User: The target is a helix-turn-helix protein from Bacillota.

Target sequence: MYCYPRLRDLREDQDMTQAEVGCLLGTTQQQYYKYEKGIQEIPAHHLIVLADYYHVTVDYLLGRDTKNL

Starting antibody Fv: VH: EVQLVESGGGLVKPGGSLKLSCAASGFTFSDFLMSWVRQTPEKRLEWVATILSSPKKKYYPDSVKGRFTISRDNAKNSLYLQMSSLRSEDTAMYYCARGPGDSSDGGNVFYWGQGTSVTVSS VL: EIVLTQSPALMAASPGEKVTITCSVSLSVNKDSLFWYQQKSETSPKPWIYGASNLASGVPVRFSGSGSGTSYSLTISSMEAEDAATYYCQQIQNLRMTFGGGTKLEIK

Here is the predicted structure of the unmutated complex.
Amino acid sequence: MYCYPRLRDLREDQDMTQAEVGCLLGTTQQQYYKYEKGIQEIPAHHLIVLADYYHVTVDYLLGRDTKNL
Amino acid sequence: EVQLVESGGGLVKPGGSLKLSCAASGFTFSDFLMSWVRQTPEKRLEWVATILSSPKKKYYPDSVKGRFTISRDNAKNSLYLQMSSLRSEDTAMYYCARGPGDSSDGGNVFYWGQGTSVTVSS
Amino acid sequence: EIVLTQSPALMAASPGEKVTITCSVSLSVNKDSLFWYQQKSETSPKPWIYGASNLASGVPVRFSGSGSGTSYSLTISSMEAEDAATYYCQQIQNLRMTFGGGTKLEIK
């Protein structure tokens, strides 16, 4: 199980459905659901798309903070 | 059964305005992103606009940005396209389309209406 | 902008022939964002193949789709008269759509 603590919160803050985030990534609602729940590892190129879309860093998406860097 | 019925097409002069409507039924309208797509007389398919389930999230190609506004009324199951500053190249059949949604079947396909004709001519 | 180029623009096939129509994409897309439509004269486009390879409801099993990245195809294993139509590919990645120019398929 992967842990992606920001994915659901950012999507819900934008009032978006899983299908809509799926379309943003070029994938299905079912595939995005697997990323959001941590059932499947999210590819780095999808993280880049989400970071750009939500105006956050990839570290924020992954739940890492800057004090460790 | 999914139904999308477009209306509001017609003949309009260059520089004019027109508002298209799409009445939706047979599905939970507010759960789906919606789009307008047009087919030119040359049979090219062209994306016109997309609106997400949240009505404030809208996307346009450069060819219509600033001239066209997509909107939706989720309470009335209706999608709209306000067109202004119309040009001859906007002449087309305009289709309402339901995009992907959170459904166990049919939610991964676009579903198209029958279209409404817009002619921009002197 | 992601450009889709269909080939051929026009073709004809005899009953029973194998038909292959291609869609080339200018930048790699995820195959789940790639769709095919069938359009017959005077009707709206109908969903035909979604996610590059999945048949829409009611589509005969003689149709198949394949491909990934920048190259996709629609195949009819054995042409039938009812398959004469125009076929369009579409991509929707990044919430921005583009369409191929269409392939008109006629029966001989």

Model: Every structure and outcome discussed here is a prediction, and none comes from measurement.

User: With each chain numbered sequentially, what does VH L52V do?

Model: Predicted binding is greatly reduced, so the starting design remains the parent. In CDR-H2, Leu52 rests against the target's Met16 and Glu20. Valine reaches only Glu20, and VH Lys57 also loses Met16. The shorter side chain probably leaves the methionine poorly covered, and gains elsewhere, including a salt bridge from VH Lys56 to target Asp15, do not compensate.

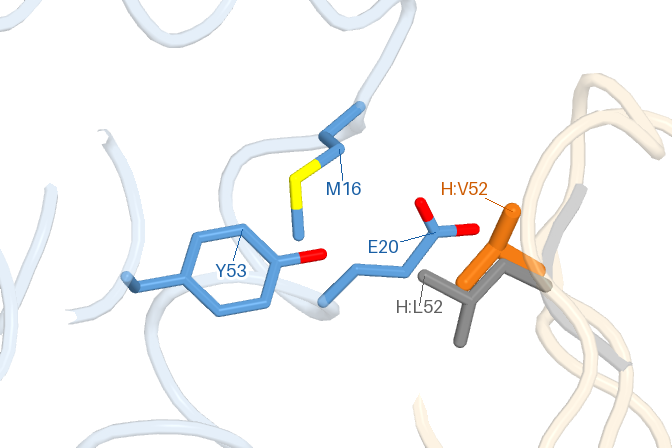
VH L52V, with the old side chain in gray, the new one in orange, and target Met16, Glu20 and Tyr53 in blue. In every panel, a dashed line is a polar contact in that particular model; the text goes by what most predictions agree on, which may be fewer bonds.

User: What about VH S54N?

Model: This mutation is predicted to be beneficial, and the variant becomes the parent. Asparagine keeps serine's contact with target Asp15 and adds a hydrogen bond to the Gln14 backbone, plausibly because its amide reaches farther. VH Asn108 also gains a hydrogen bond to target Gln30.

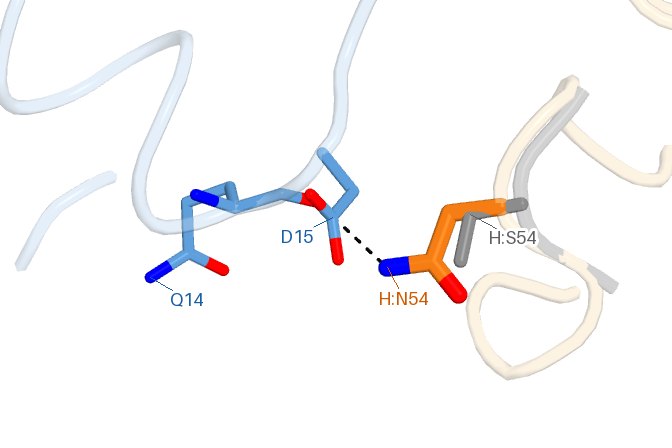
VH S54N beside target Gln14 and Asp15.

User: And VH L52F?

Model: Predicted binding is essentially unchanged, and the parent stays. Phenylalanine touches target Met16 and Glu20 as leucine does, suggesting that another large nonpolar group can serve here. Elsewhere, VH Asn108 loses its bond to target Gln30, and VL Ile92 loses contact with Cys23.

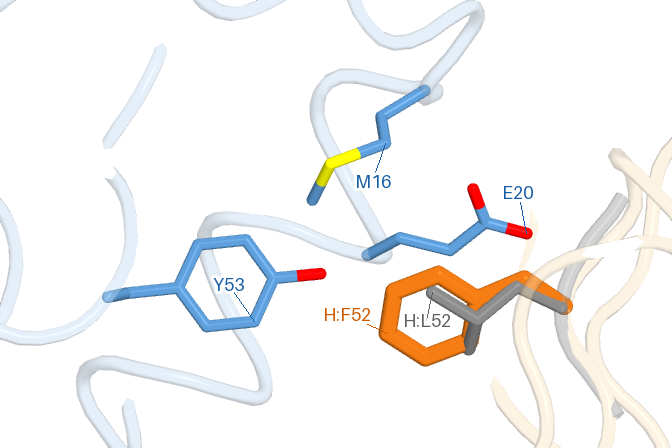
VH L52F with target Met16, Glu20 and Tyr53.

User: How does VH L33R fare?

Model: It is far inferior to the parent by the score. Leu33, in CDR-H1, lies against Glu20 and Cys23 on a target helix. The arginine variant cannot be placed reliably, so its contacts are unknown. A long, charged side chain may fit poorly here despite the nearby glutamate.

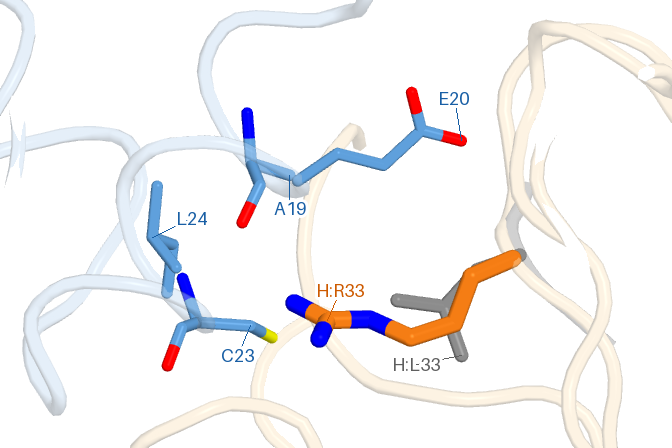
VH L33R overlaid on the parent's pose, near target Ala19, Glu20, Cys23 and Leu24.

User: What happens with VH L33I?

Model: The modelled interaction gets weaker. Isoleucine still meets target Glu20 and Cys23, but VH Leu52 loses Met16, VH Pro100 loses Cys23, and VH Asn54 loses its bond to Gln14. Branching closer to the backbone may disturb the neighbouring loops.

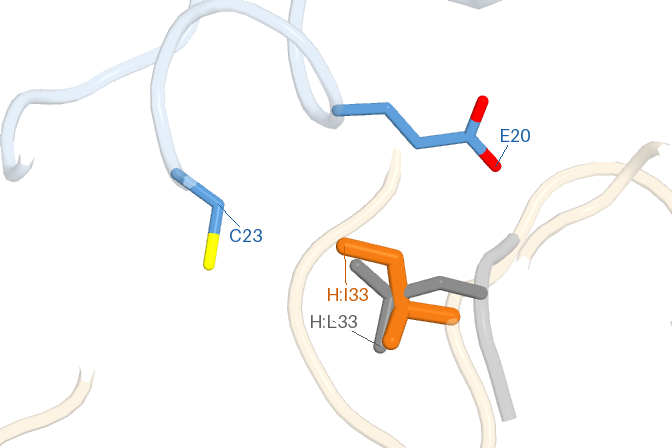
VH L33I against target Glu20 and Cys23.

User: What does VH L52R do?

Model: It is predicted to be strongly deleterious. No dependable binding arrangement emerges to show what replaces leucine's contacts with target Met16 and Glu20. One possible cost is burying a charge against methionine.

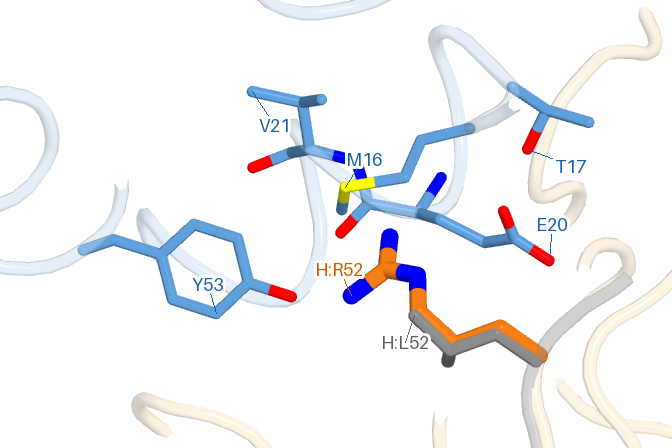
VH L52R superimposed on the parent's pose, with target Met16, Glu20 and Tyr53.

User: And VH L33S?

Model: Predicted binding is sharply reduced. Serine retains target Glu20 but misses Cys23, and the bond from VH Asn108 to target Gln30 disappears. Together with arginine and isoleucine, this suggests that leucine's size, shape and nonpolar character all matter.

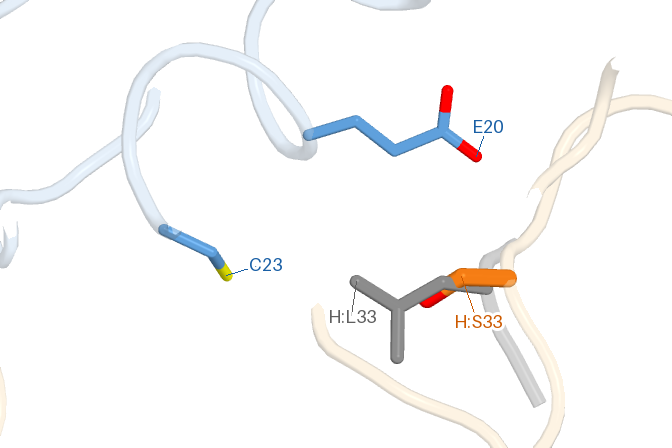
VH L33S near target Glu20 and Cys23.

User: What is the effect of VL L95Q?

Model: The modelled interaction gets much weaker. In CDR-L3, Leu95 nestles against target Cys23 and Leu24. Glutamine keeps Leu24 and hydrogen-bonds to the Glu20 backbone, but gives up Cys23, as do VH Leu33 and Pro100. The VH Asn108 bond is lost too. A new polar contact seems a poor exchange for covering this hydrophobic patch.

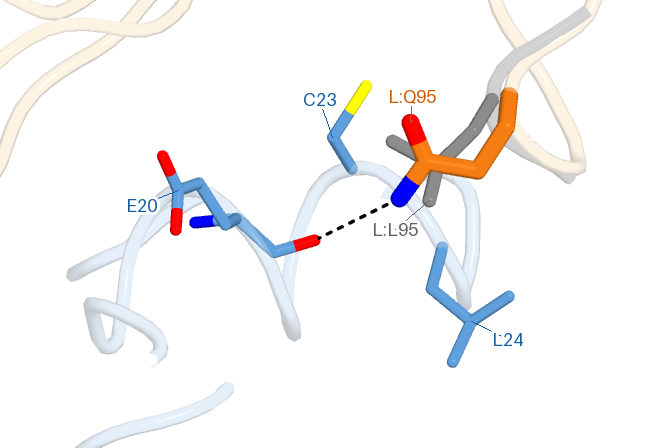
VL L95Q with target Glu20, Cys23 and Leu24.

User: How about VH L52K?

Model: By the score it is far inferior, so the parent still carries only VH S54N. Leucine's fit against target Met16 and Glu20 gives way to an uncertain complex. As with arginine, possible charge pairing with Glu20 apparently cannot replace nonpolar contact.

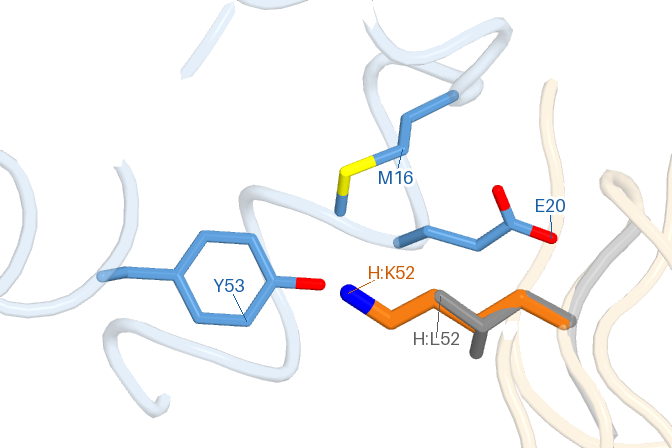
VH L52K laid onto the parent's pose, beside target Met16, Glu20 and Tyr53.

User: What comes of VL N94L?

Model: Predicted binding is improved, and the mutation is carried forward. This CDR-L3 position keeps its main-chain hydrogen bond with target Leu24, while the new side chain reaches Val49. That added hydrophobic contact likely explains the gain, even though VH Leu33 loses touch with target Cys23.

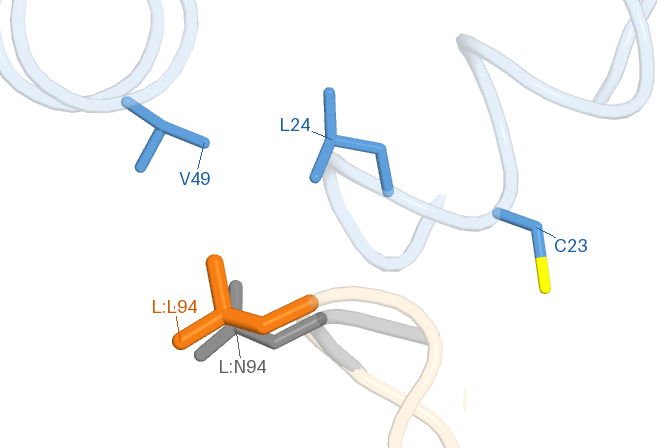
VL N94L near target Cys23, Leu24 and Val49.

User: And VH S53N?

Model: This step is predicted to be deleterious. Ser53, in CDR-H2, hydrogen-bonds to target Glu20 through both backbone and side chain. Asparagine keeps only the backbone bond and touches Thr17. VH Leu33 regains target Cys23, but VH Leu52 loses Met16. That loss and the missing hydroxyl bond may account for the decline.

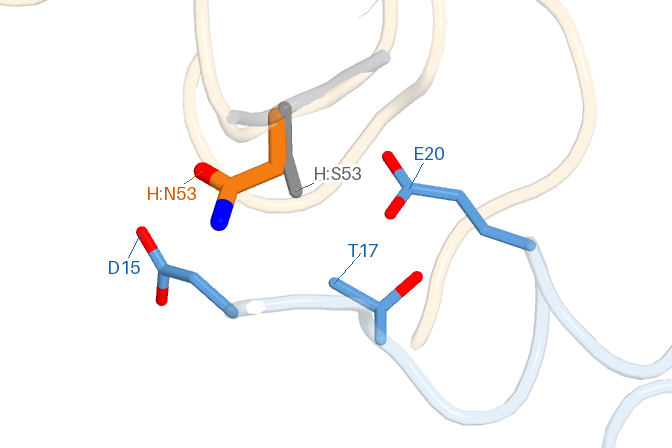
VH S53N with target Asp15, Thr17 and Glu20.

User: What about VH S53K, VH N108D and VL Q93Y together?

Model: The combination is superior by the score and becomes the parent. VH Lys53 gives up serine's side-chain bond to target Glu20 but keeps the backbone bond, touches Thr17 and forms a salt bridge with Asp15. In CDR-H3, Asp108 only grazes target Thr28 and Gln30, whereas asparagine rests on Thr28. VL Tyr93 contacts target Leu25 in place of glutamine's contact with Gly26.

Elsewhere, VL Leu94 and Leu95 gain main-chain hydrogen bonds with target Cys23, VH Asp102 gains Gln29, and VL Asn30 loses Gly26. Charge pairing and a closer CDR-L3 fit are both plausible contributors, but no single mutation can be credited.

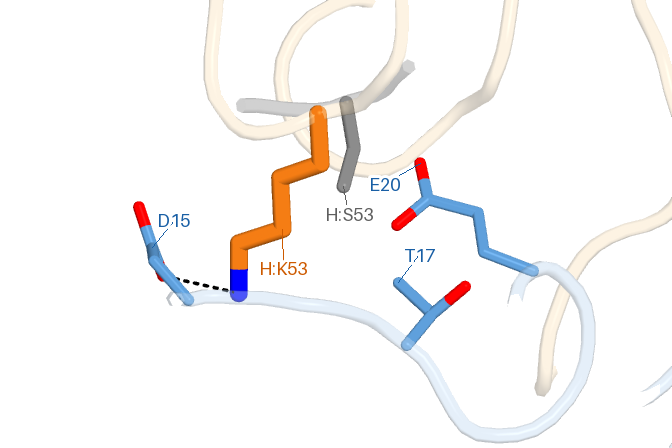
VH S53K beside target Asp15, Thr17 and Glu20.

User: How do VH D108N, VL S33T and VL L95R fare as a set?

Model: Predicted binding is greatly reduced. In the parent, VH Asp108 skims the target, VL Ser33 meets its Gly26, and VL Leu95 sits against its Cys23, Leu24 and Tyr53. The variant has no trustworthy placement. Arginine in that nonpolar patch is a reasonable suspect, though its effect is not isolated.

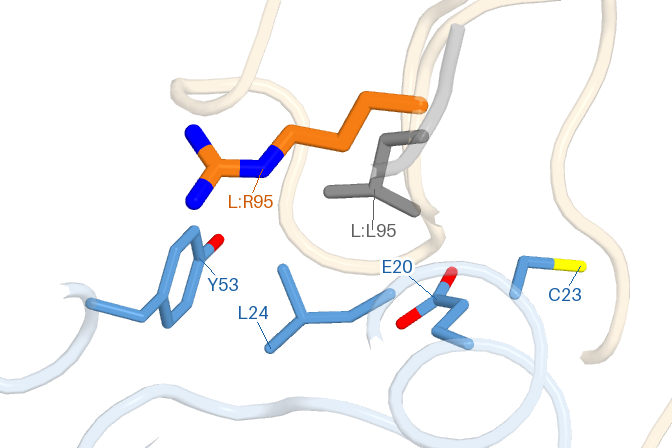
VL L95R overlaid on the parent's pose, with target Glu20, Cys23, Leu24 and Tyr53.

User: And VH K57H with VL L94F and VL L95K?

Model: Together they are predicted to be highly deleterious. The parent's VH Lys57 hydrogen-bonds to target Gln14 and lies along Met16, while the VL leucines cover Cys23, Leu24, Val49 and Tyr53. The new complex is too uncertain to show contacts. Charge at VL position 95 may again be unfavorable, but either new ring could also interfere.

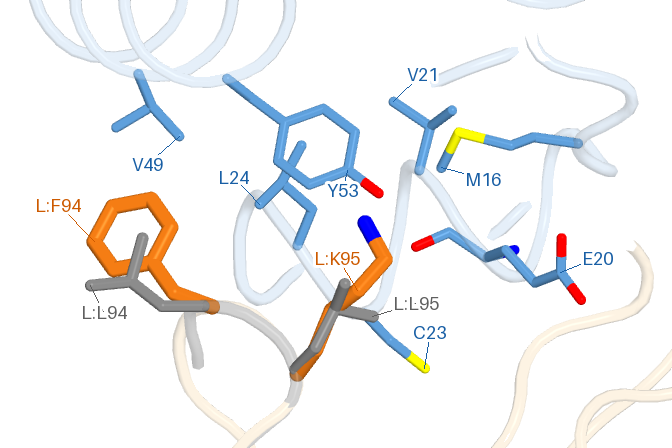
VL L94F and L95K superimposed on the parent's pose, near target Cys23, Leu24, Val49 and Tyr53.

User: What do VL D32H, S33T and Y93F do together?

Model: The modelled interaction gets weaker. In CDR-L1, His32 stays against target Thr27 and Thr28 but lacks aspartate's hydrogen bond to Thr27. VL Thr33 and Phe93 preserve the contacts with target Gly26 and Leu25, respectively. The missing bond is the most visible explanation, although the other mutations may contribute.

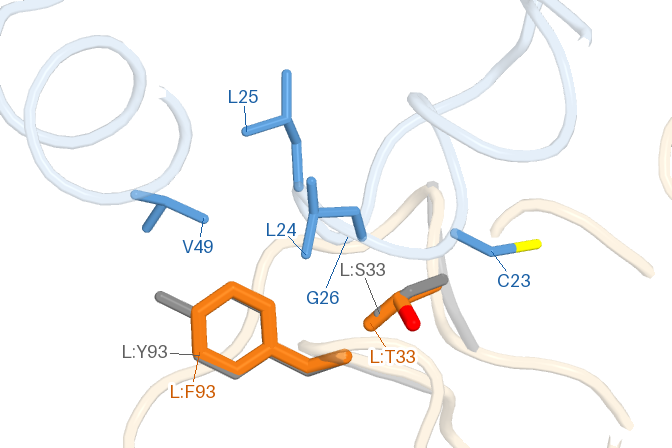
VL Y93F and S33T with target Leu24, Leu25, Gly26 and Val49.

User: What about VH G101K?

Model: It is far inferior by the score. Both glycine and lysine at this CDR-H3 position merely brush target Ala19 and Gln29. VL Leu94 loses its backbone bond with target Cys23, while VH Tyr59 gains packing against Tyr53. These changes do not readily explain so large a drop; perhaps the loop needs glycine's flexibility.

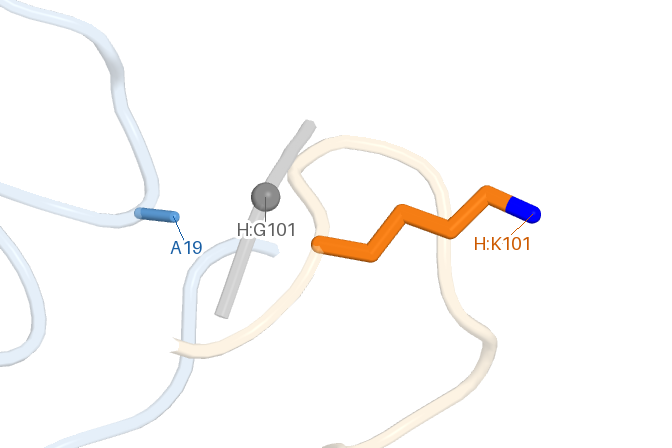
VH G101K near target Ala19.

User: How does VH L52H compare with the parent?

Model: The modelled interaction gets much weaker. Leucine's contacts with target Met16 and Glu20 have no reliable counterpart, because the variant's position is unresolved. Since phenylalanine is tolerated in an earlier parent, histidine's polarity seems a likelier problem than its ring.

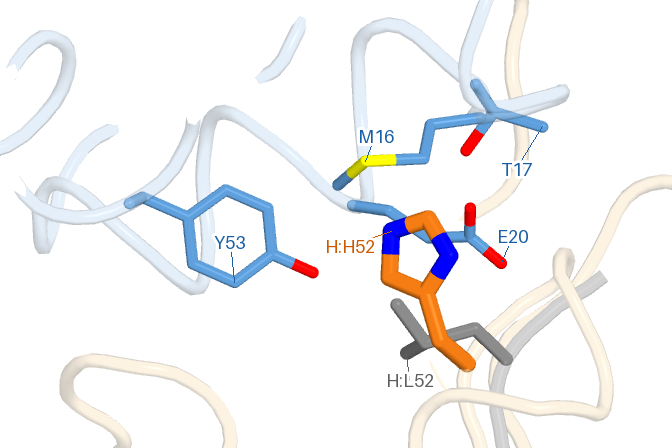
VH L52H laid onto the parent's pose, with target Met16, Thr17, Glu20 and Tyr53.

User: And VH D102G, VH D108P and VL L95I?

Model: Predicted binding is reduced, and the parent is retained. In CDR-H3, Asp102 touches target Thr17, Gln18 and Gln29 and hydrogen-bonds to the backbone of Gln18 and Ala19; glycine only grazes Gln29. VH Pro108 lacks even aspartate's faint hold on the target. VL Ile95 keeps target Cys23 and Leu24 but loses Tyr53. Removing the Asp102 bonds may matter most, though this step cannot separate the effects.

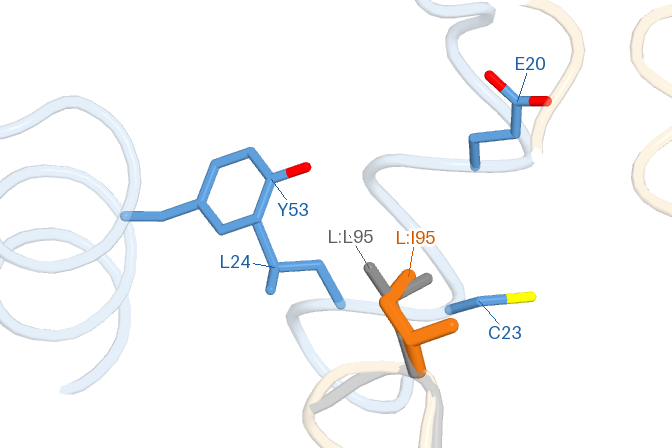
VL L95I beside target Glu20, Cys23, Leu24 and Tyr53.

User: Which design is best overall?

Model: The design carrying VH S53K, S54N and N108D with VL Q93Y and N94L. It is far superior to the start by the score, and its interface is predicted with confidence.

Final sequence: VH: EVQLVESGGGLVKPGGSLKLSCAASGFTFSDFLMSWVRQTPEKRLEWVATILKNPKKKYYPDSVKGRFTISRDNAKNSLYLQMSSLRSEDTAMYYCARGPGDSSDGGDVFYWGQGTSVTVSS VL: EIVLTQSPALMAASPGEKVTITCSVSLSVNKDSLFWYQQKSETSPKPWIYGASNLASGVPVRFSGSGSGTSYSLTISSMEAEDAATYYCQQIYLLRMTFGGGTKLEIK

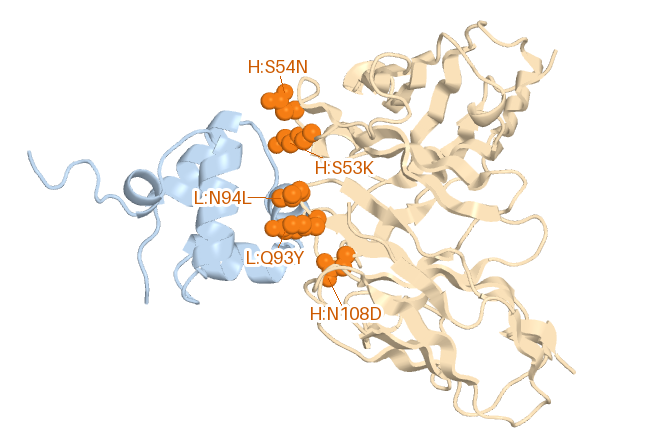
The final complex, with the target in pale blue, the binder in pale orange, and side chains that differ from the start as orange spheres.

User: What does this target want from a binder?

Model: The predictions favor nonpolar cover around the target helix bearing Glu20, Cys23 and Leu24. That means leucine at VH 33 and VL 95, leucine or phenylalanine at VH 52 against target Met16, and leucine at VL 94 reaching Val49, with the CDR-L3 backbone bonded to Cys23 and Leu24.

Around this core, they favor polar partners: VH Asn54 for target Gln14 and, on evidence from combined mutations only, VH Lys53 for Asp15, VH Asp102 for the Gln18 and Ala19 backbone, and VL Asp32 for Thr27. VL Tyr93 against target Leu25 has similarly indirect support.

They disfavor charged or polar replacements at VH 33, VH 52 and VL 95, even with Glu20 nearby. Beta-branched residues at VH 33 and 52, asparagine at VH 53, and lysine in place of VH Gly101 are also predicted to weaken binding.